# Side-chain substitutions in a nanobody directed at a DUF1203 protein

The target was a DUF1203 domain-containing protein from Hyphomicrobiales, and the sequence used may represent one domain of it. Its site comprised an alanine-rich helical region and neighboring loops bearing several charged residues.

Target sequence: MPFRIRGIDPAAVAAAFALDDDGLAAIGAVRVIAEAGGGYPCRITLEEAEAGEDLILMNYEHQPASSPYGSRGPIYVRRRGLDRAGPLVLDHVPAQIRTRLLSVRAYDAADMIVEAEVVEGTELEALATAWLARPAIAYLHVHFARRGCFAARVERA

Starting nanobody (VHH), 121 residues: QVQLQESGGGLVQAGGSLRLSCAASGRTFNIVAMGWYRQAPGKERELVATILITDSAYYADSVRGRFTIARDNAKNTVYLQMNSLNPEDTAVYYCNAALLVTSRRRLEAYWGQGTQVTVSS

In silico complex, binder last:
């Protein structure tokens, strides 16, 4: 694959796990217990949380850009991923992404969106390969299309 | 507001050791984590280690077993003990603190100015 898929840096969210319920409420975060049947895609491990697993749902600034496209939104994070020493970097499309409908956004070096599409997750590899061949495109963000949540960053290998 | 001051950087031969420290001052009561990042020339800044106020510590794979992070509860100071240094550890090391900022309803990151670590072969 001529690109990499990058999860979020565990250090950006690890401090949330030091908070009690009052601290979580102060940042608009909530503790969630994963129910059976999926639907809890962790942005650190790029895996679904297991049934019964204790999670945090929090607002995360996935695009800290000063451009008009700066944005934040909800993410799930699991404690299990906190022992990672940096972002997970994959050379394949993980199942949580491959099985979902995606909103894919291509950014230039000024953090402006220059292409966007809605595709099935199985189409991501072909789309990312085509878009990242263009020098004007610096990186991609993948969102889950239904709720609009940030899933991962995609960049040239 | 929080100010972070790094110290302890310098030049060391491969196989040697250094100890970095970072002291937090100002409105430190909302600090919930402190840690270290590094940036080598031409590379992105990367996590080295972080420690929560619960004393849980997390390390980059490249430094696990060689580096140890610790904090001094009484002084709002974090230390990074760096052993078995190699030239690939050469970078500017930045202290980082995560603060609970209730007025903005989020965790915010604060950064030190950086301290140079150079490992000669």
């Amino acid at each position: 694959m001529p690109f990499r898929i990058r999860g979020i840096d565990p250090a950006a969210v690890a401090a949330a796990f030091a908070l009690d319920d009052d601290g979580l409420a102060a940042i608009g975060a909530v503790r969630v217990i994963a129910e059976a049947g999926g639907g809890y895609p962790c942005r650190i491990t790029l895996e679904e949380a297991e049934a019964g697993e204790d999670l945090i749902l929090m607002n995360y600034e996935h695009q800290p850009a000063s451009s008009p496209y700066g944005s934040r939104g909800p993410i799930y994070v699991r404690r299990r991923g906190l022992d990672r020493a940096g972002p997970l970097v994959l050379d394949h499309v993980p199942a949580q992404i491959r099985t979902r409908l995606l909103s894919v956004r291509a950014y230039d070096a000024a953090d402006m969106i220059v292409e966007a599409e809605v595709v099935e997750g199985t189409e991501l590899e072909a789309l990312a390969t085509a878009w990242l061949a263009r020098p004007a495109i610096a990186y991609l963000h993948v969102h889950f299309a239904r709720r609009g949540c940030f899933a991962a960053r995609v960049e040239r290998a | 507001q929080v100010q972070l001051q790094e110290s302890g950087g310098g030049l060391v031969q491969a196989g040697g050791s250094l100890r970095l420290s970072c002291a937090a001052s100002g409105r430190t009561f909302n600090i919930v984590a402190m840690g270290w990042y590094r940036q080598a020339p031409g590379k992105e800044r990367e996590l080295v280690a972080t420690i929560l106020i619960t004393d849980s510590a997390y390390y980059a794979d490249s430094v696990r077993g060689r580096f140890t992070i610790a904090r001094d509860n009484a002084k709002n100071t974090v230390y990074l003990q760096m052993n078995s240094l190699n030239p690939e550890d050469t970078a500017v090391y930045y202290c980082n603190a995560a603060l609970l900022v209730t007025s903005r309803r989020r965790l915010e990151a604060y950064w030190g100015q950086g301290t140079q670590v150079t490992v000669s072969s």

Numbering was sequential along each chain and followed no antibody scheme. All structures and binding outcomes were computational predictions, and none was measured. Each design was built on and compared with the best so far, termed the reference. The first reference was the starting nanobody, which could not be placed reliably on the target.

## 1. Y58D/L107W

Binder Y58 in CDR2 became an acid, and L107 in CDR3 a large aromatic residue. Neither had assignable contacts beforehand. The design was predicted to bind worse and was dropped. Its placement was also uncertain, so no contact could explain the loss.

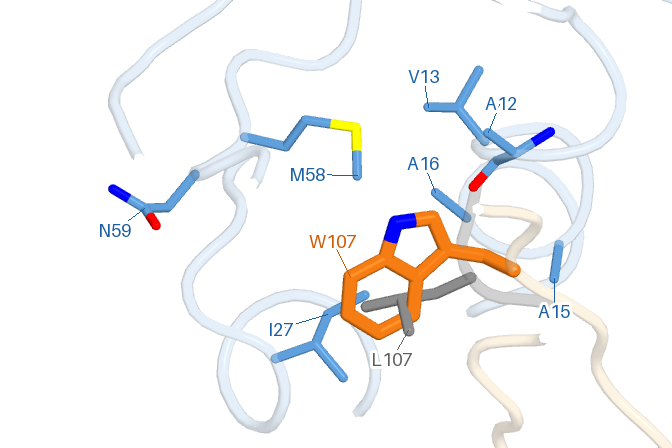
L107W near target A15, A16 and I27, with the old binder laid onto the new pose; the old side chain is gray, the new one orange and target residues blue. Only one of the repeated predictions is pictured each time, with dashes for its possible hydrogen bonds; the description keeps to bonds found in a majority of the models.

## 2. T102V/R105G

In CDR3, binder T102 traded its hydroxyl for a methyl group and R105 lost its side chain. Neither had a known partner. Predicted binding was essentially unchanged, and the reference stood. The binding mode remained unresolved.

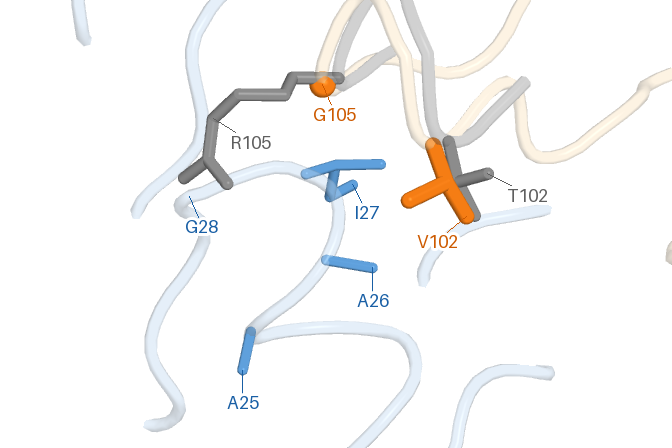
T102V and R105G beside target A25, A26, I27 and G28.

## 3. A33S/L107D

Binder A33 in CDR1 gained a hydroxyl and L107 became acidic, both at positions without established contacts. The pair was computed to be unfavorable and was discarded. With no dependable model of the complex, the cause was unclear.

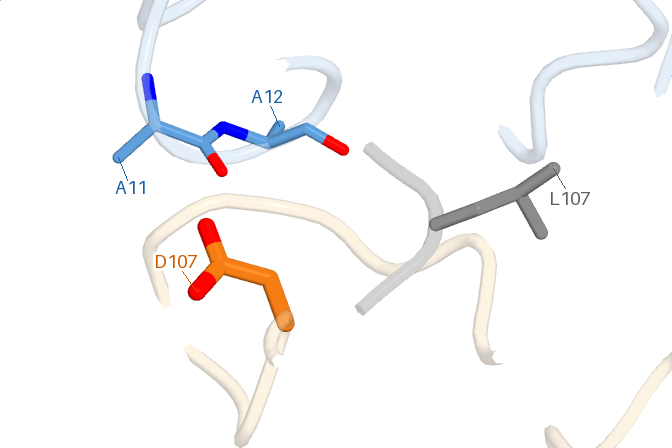
L107D near target A11 and A12, with the old binder laid onto the new pose.

## 4. S56E/L107I

Binder S56 in CDR2 became glutamate and L107 its β-branched isomer, again with no prior contacts to go on. The modelled interface improved, and this design became the reference.

A defined binding mode emerged, in which E56 formed a salt bridge with target R79 and I107 lay against target A15, A16 and I27. Charge pairing and a good fit to that nonpolar patch were both plausible contributors, but their effects could not be separated.

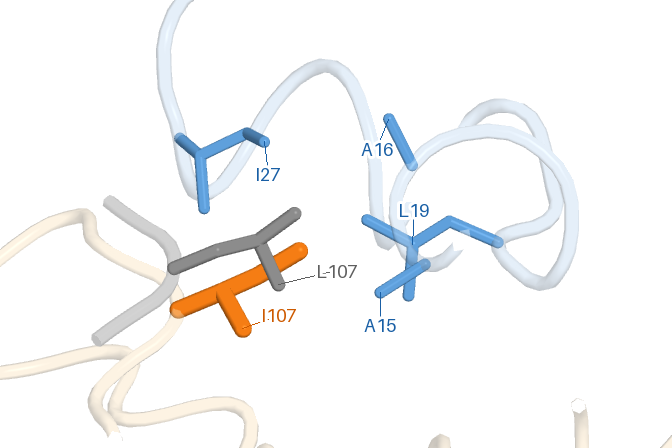
L107I among target A15, A16, L19 and I27.

## 5. T50S/R106Y

Binder T50 in CDR2, which had no persistent target contact, was shortened to serine. R106 in CDR3, which sat near the like-charged target R72, became tyrosine. A large loss was predicted, and the reference was kept.

The nanobody could no longer be positioned reliably, despite removal of an apparent repulsion. T50 may have supported the binder's own structure, or R106 may have been more useful than its surroundings suggested.

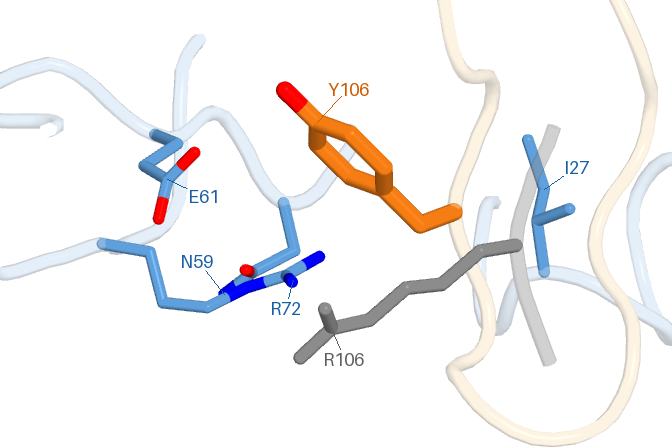
R106Y near target I27, N59, E61 and R72.

## 6. A33S

Binder A33, which rested against target A15, was changed to serine alone. The substitution was computed to be about neutral and was not retained. S33 only grazed A15, suggesting that a small side chain was acceptable here even with a looser contact.

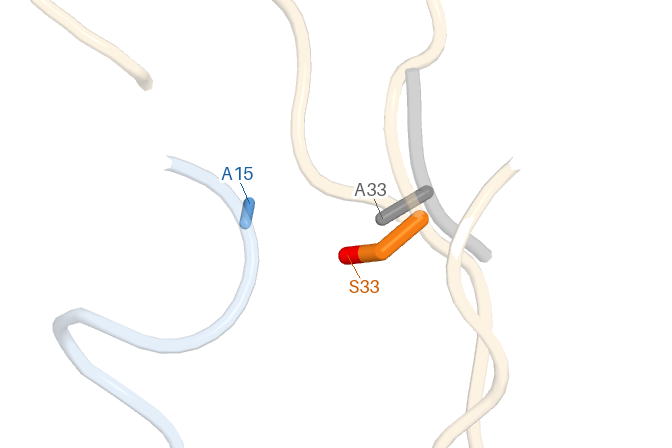
A33S beside target A15.

## 7. V101D/T102V

In CDR3, binder V101, with no lasting target contact, became aspartate. T102, which just brushed target A26, became valine. Little change in affinity was expected, and the reference stayed. D101 found no regular partner, while V102 made fuller nonpolar contact with A26 without a net benefit to the pair.

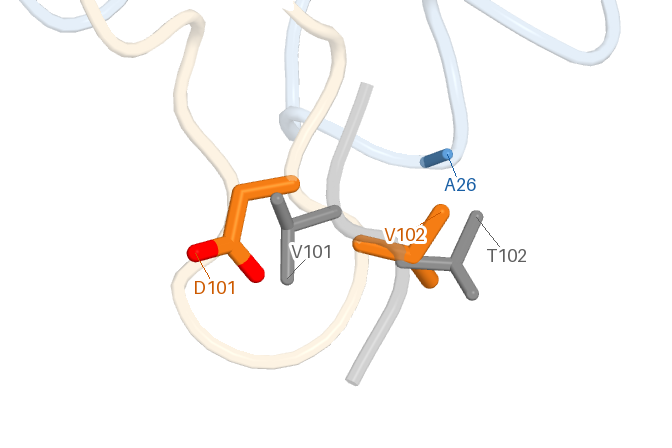
T102V and V101D with target A26.

## 8. A33R

Binder A33, in contact with target A15, was replaced by a long, positively charged side chain. The modelled interface deteriorated sharply, and the substitution was rejected. No reliable placement remained. Since serine had been tolerated, arginine was probably too bulky, or too costly to desolvate, against the alanine-rich helix.

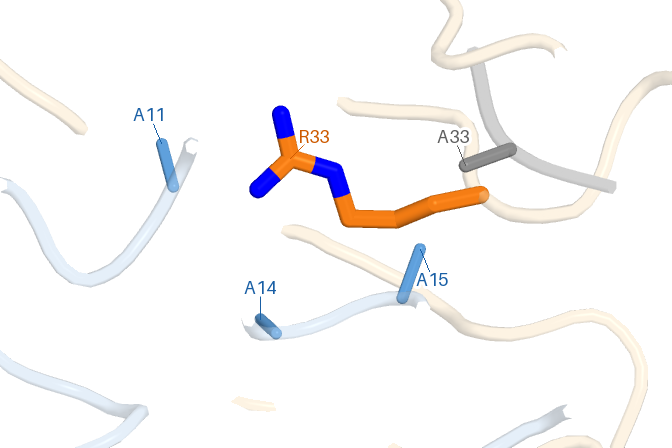
A33R near target A11, A14 and A15.

## 9. V32K/T102R

Basic residues replaced binder V32 in CDR1, which touched target A15 and L19, and T102, at the fringe of target A26. The design was predicted to bind better and took over as the reference.

K32 kept only the L19 contact, presumably through its aliphatic stem. R102 lay against A26 and formed a salt bridge with target D22, an interaction unavailable to threonine or valine. That bridge was an attractive explanation, although neither substitution was tested alone.

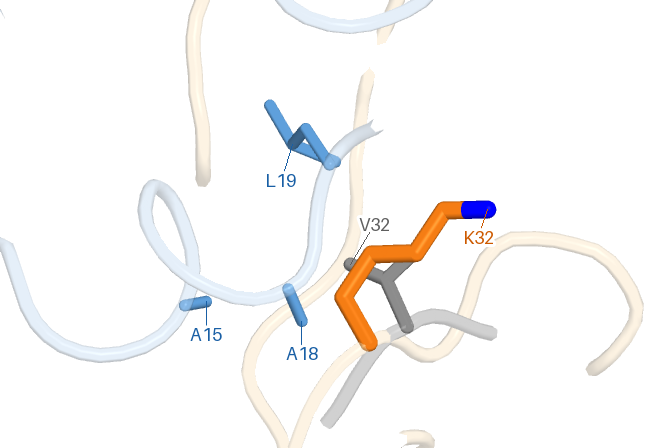
V32K beside target A15, A18 and L19.

## 10. A109L

Binder A109 in CDR3, which made no consistent contact with the target, was enlarged to leucine. The result was a large predicted gain, and the substitution was carried forward.

L109 reached target A11, and binder framework residue L47 gained contacts with target D83 and R84. The longer hydrophobic side chain probably filled a gap beside the helix and may have helped seat the framework against the target loop.

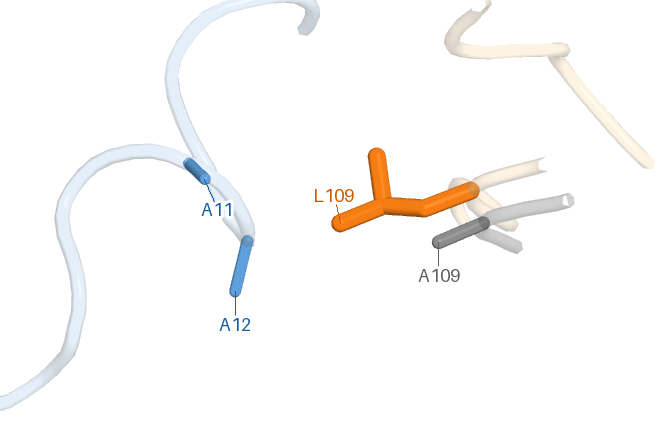
A109L next to target A11 and A12.

## 11. L52P/L100V

Binder L52 in CDR2, which contacted target F17 and A18, became proline. L100 in CDR3, which contacted target L19, became valine. The pair was expected to reduce affinity greatly and was not adopted.

P52 retained A18 but lost F17, while V100 touched L19 and target I27. The framework contacts also shifted. Binder E44 gained a salt bridge with target R6 and touched target A85, but E46 lost A85. L47 exchanged target R84 for L82 and lost its backbone hydrogen bond with A85. Proline may have distorted CDR2, though a contribution from V100 could not be excluded.

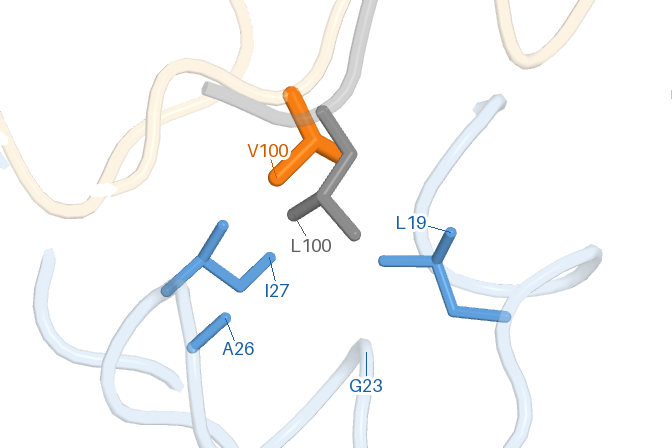
L100V among target L19, G23, A26 and I27.

## 12. L52F

Phenylalanine replaced binder L52, the partner of target F17 and A18. The modelled interface was about as favorable as before, so leucine remained. F52 kept those contacts and added target A14 and L82, while binder T54 lost A18. The position apparently had room for a ring, but the wider contact brought no net advantage.

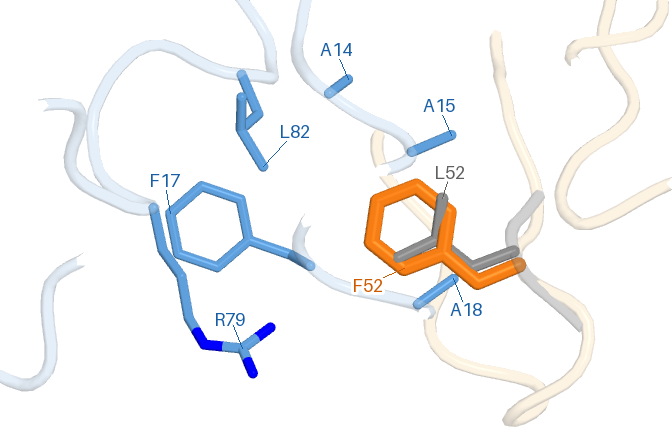
L52F surrounded by target A14, F17, A18 and L82.

## 13. R106E

The charge of binder R106, which in the current reference formed a salt bridge with target E61, was reversed. This was computed to be unfavorable, and arginine was kept.

E106 paired with target R72 instead. Binder E56 and Y58 gained packing with target R79, and R105 with target I27, but R105 lost its backbone hydrogen bond to R72 and T54 lost target A18. The new bridge seemingly did not compensate for the interactions it displaced.

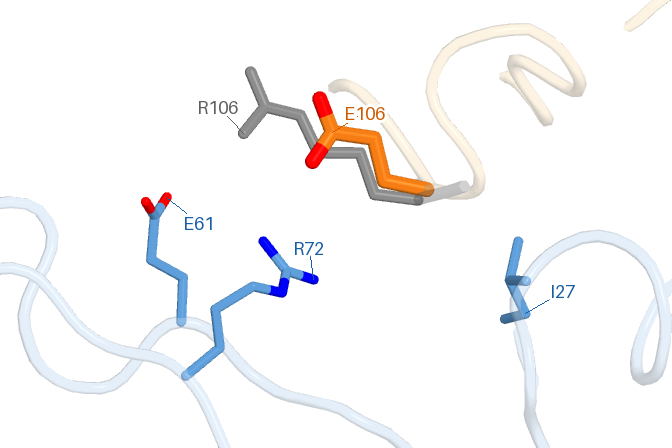
R106E near target I27, E61 and R72.

## 14. Y58F/I107V

Binder Y58, lying against target L82 and D83, lost its hydroxyl. I107, touching target A15, A16 and I27, was shortened by one carbon. The design was predicted to bind much worse and was set aside.

F58 kept the same partners, whereas V107 reached only A15. Underfilling of the nonpolar patch was the more visible explanation, but the missing hydroxyl may also have mattered.

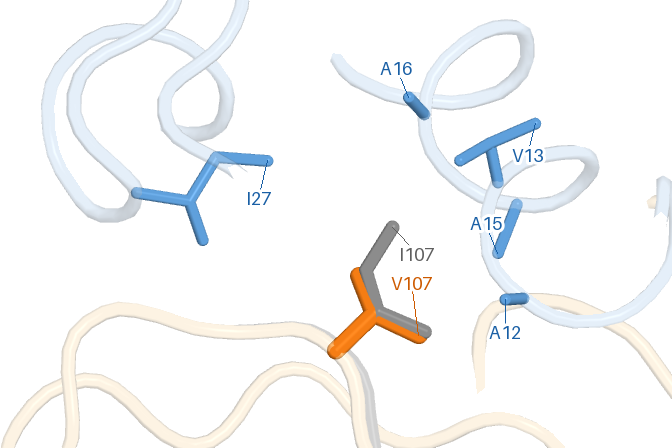
I107V near target A15, A16 and I27.

## 15. L109M

Binder L109, in contact with target A11, became the unbranched methionine. A loss was predicted, leaving the reference in place.

M109 still touched A11. Elsewhere, binder L100 lost target L19, and R105 gave up its backbone hydrogen bond to target R72 while gaining a hydrogen bond to the backbone of target A26. Branched leucine may have held CDR3 in a better position than the more flexible methionine.

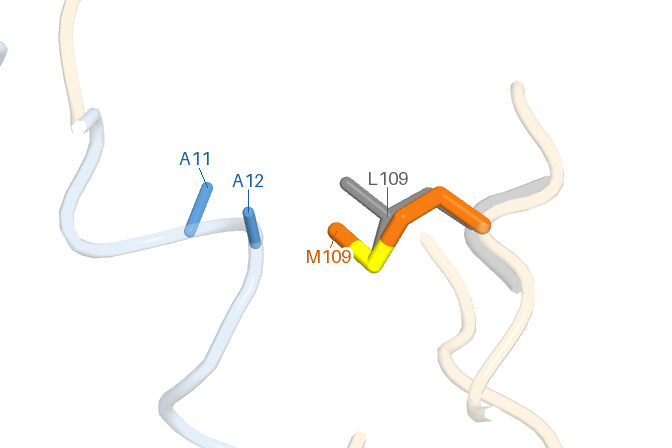
L109M next to target A11 and A12.

## What the predictions favored

Design 10 was the best overall, carrying V32K/S56E/T102R/L107I/A109L. It had a confidently modelled interface and was predicted to bind far better than the starting nanobody.

Final sequence: QVQLQESGGGLVQAGGSLRLSCAASGRTFNIKAMGWYRQAPGKERELVATILITDEAYYADSVRGRFTIARDNAKNTVYLQMNSLNPEDTAVYYCNAALLVRSRRRIELYWGQGTQVTVSS

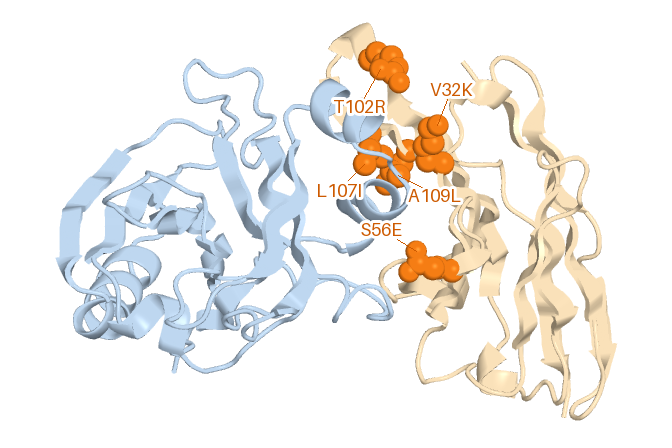
The whole final complex, with the target pale blue, the binder pale orange and side chains that differ from the start as orange spheres.

The predictions favored closely fitted hydrophobic side chains over the target's helical surface. The clearest case was leucine at binder position 109, which met target A11 alongside framework Y37. They also favored isoleucine at 107 over target A15, A16 and I27, a small residue at 33 facing A15, and leucine or phenylalanine at 52 against target F17 and A18. Binder K32 and L100 covered target L19.

Around this core, the preferred design paired binder E56, R102 and R106 with target R79, D22 and E61, respectively. Its framework contributed too, with R64 bridging to target D83 and L47 making a backbone hydrogen bond with target A85, while Y58 of CDR2 lay against target L82 and D83.

The predictions argued against arginine at binder position 33, glutamate at 106, and alanine or methionine at 109. Proline at 52, tyrosine at 106, and valine, aspartate or tryptophan at 107 also warranted caution, although each was tested only alongside another substitution.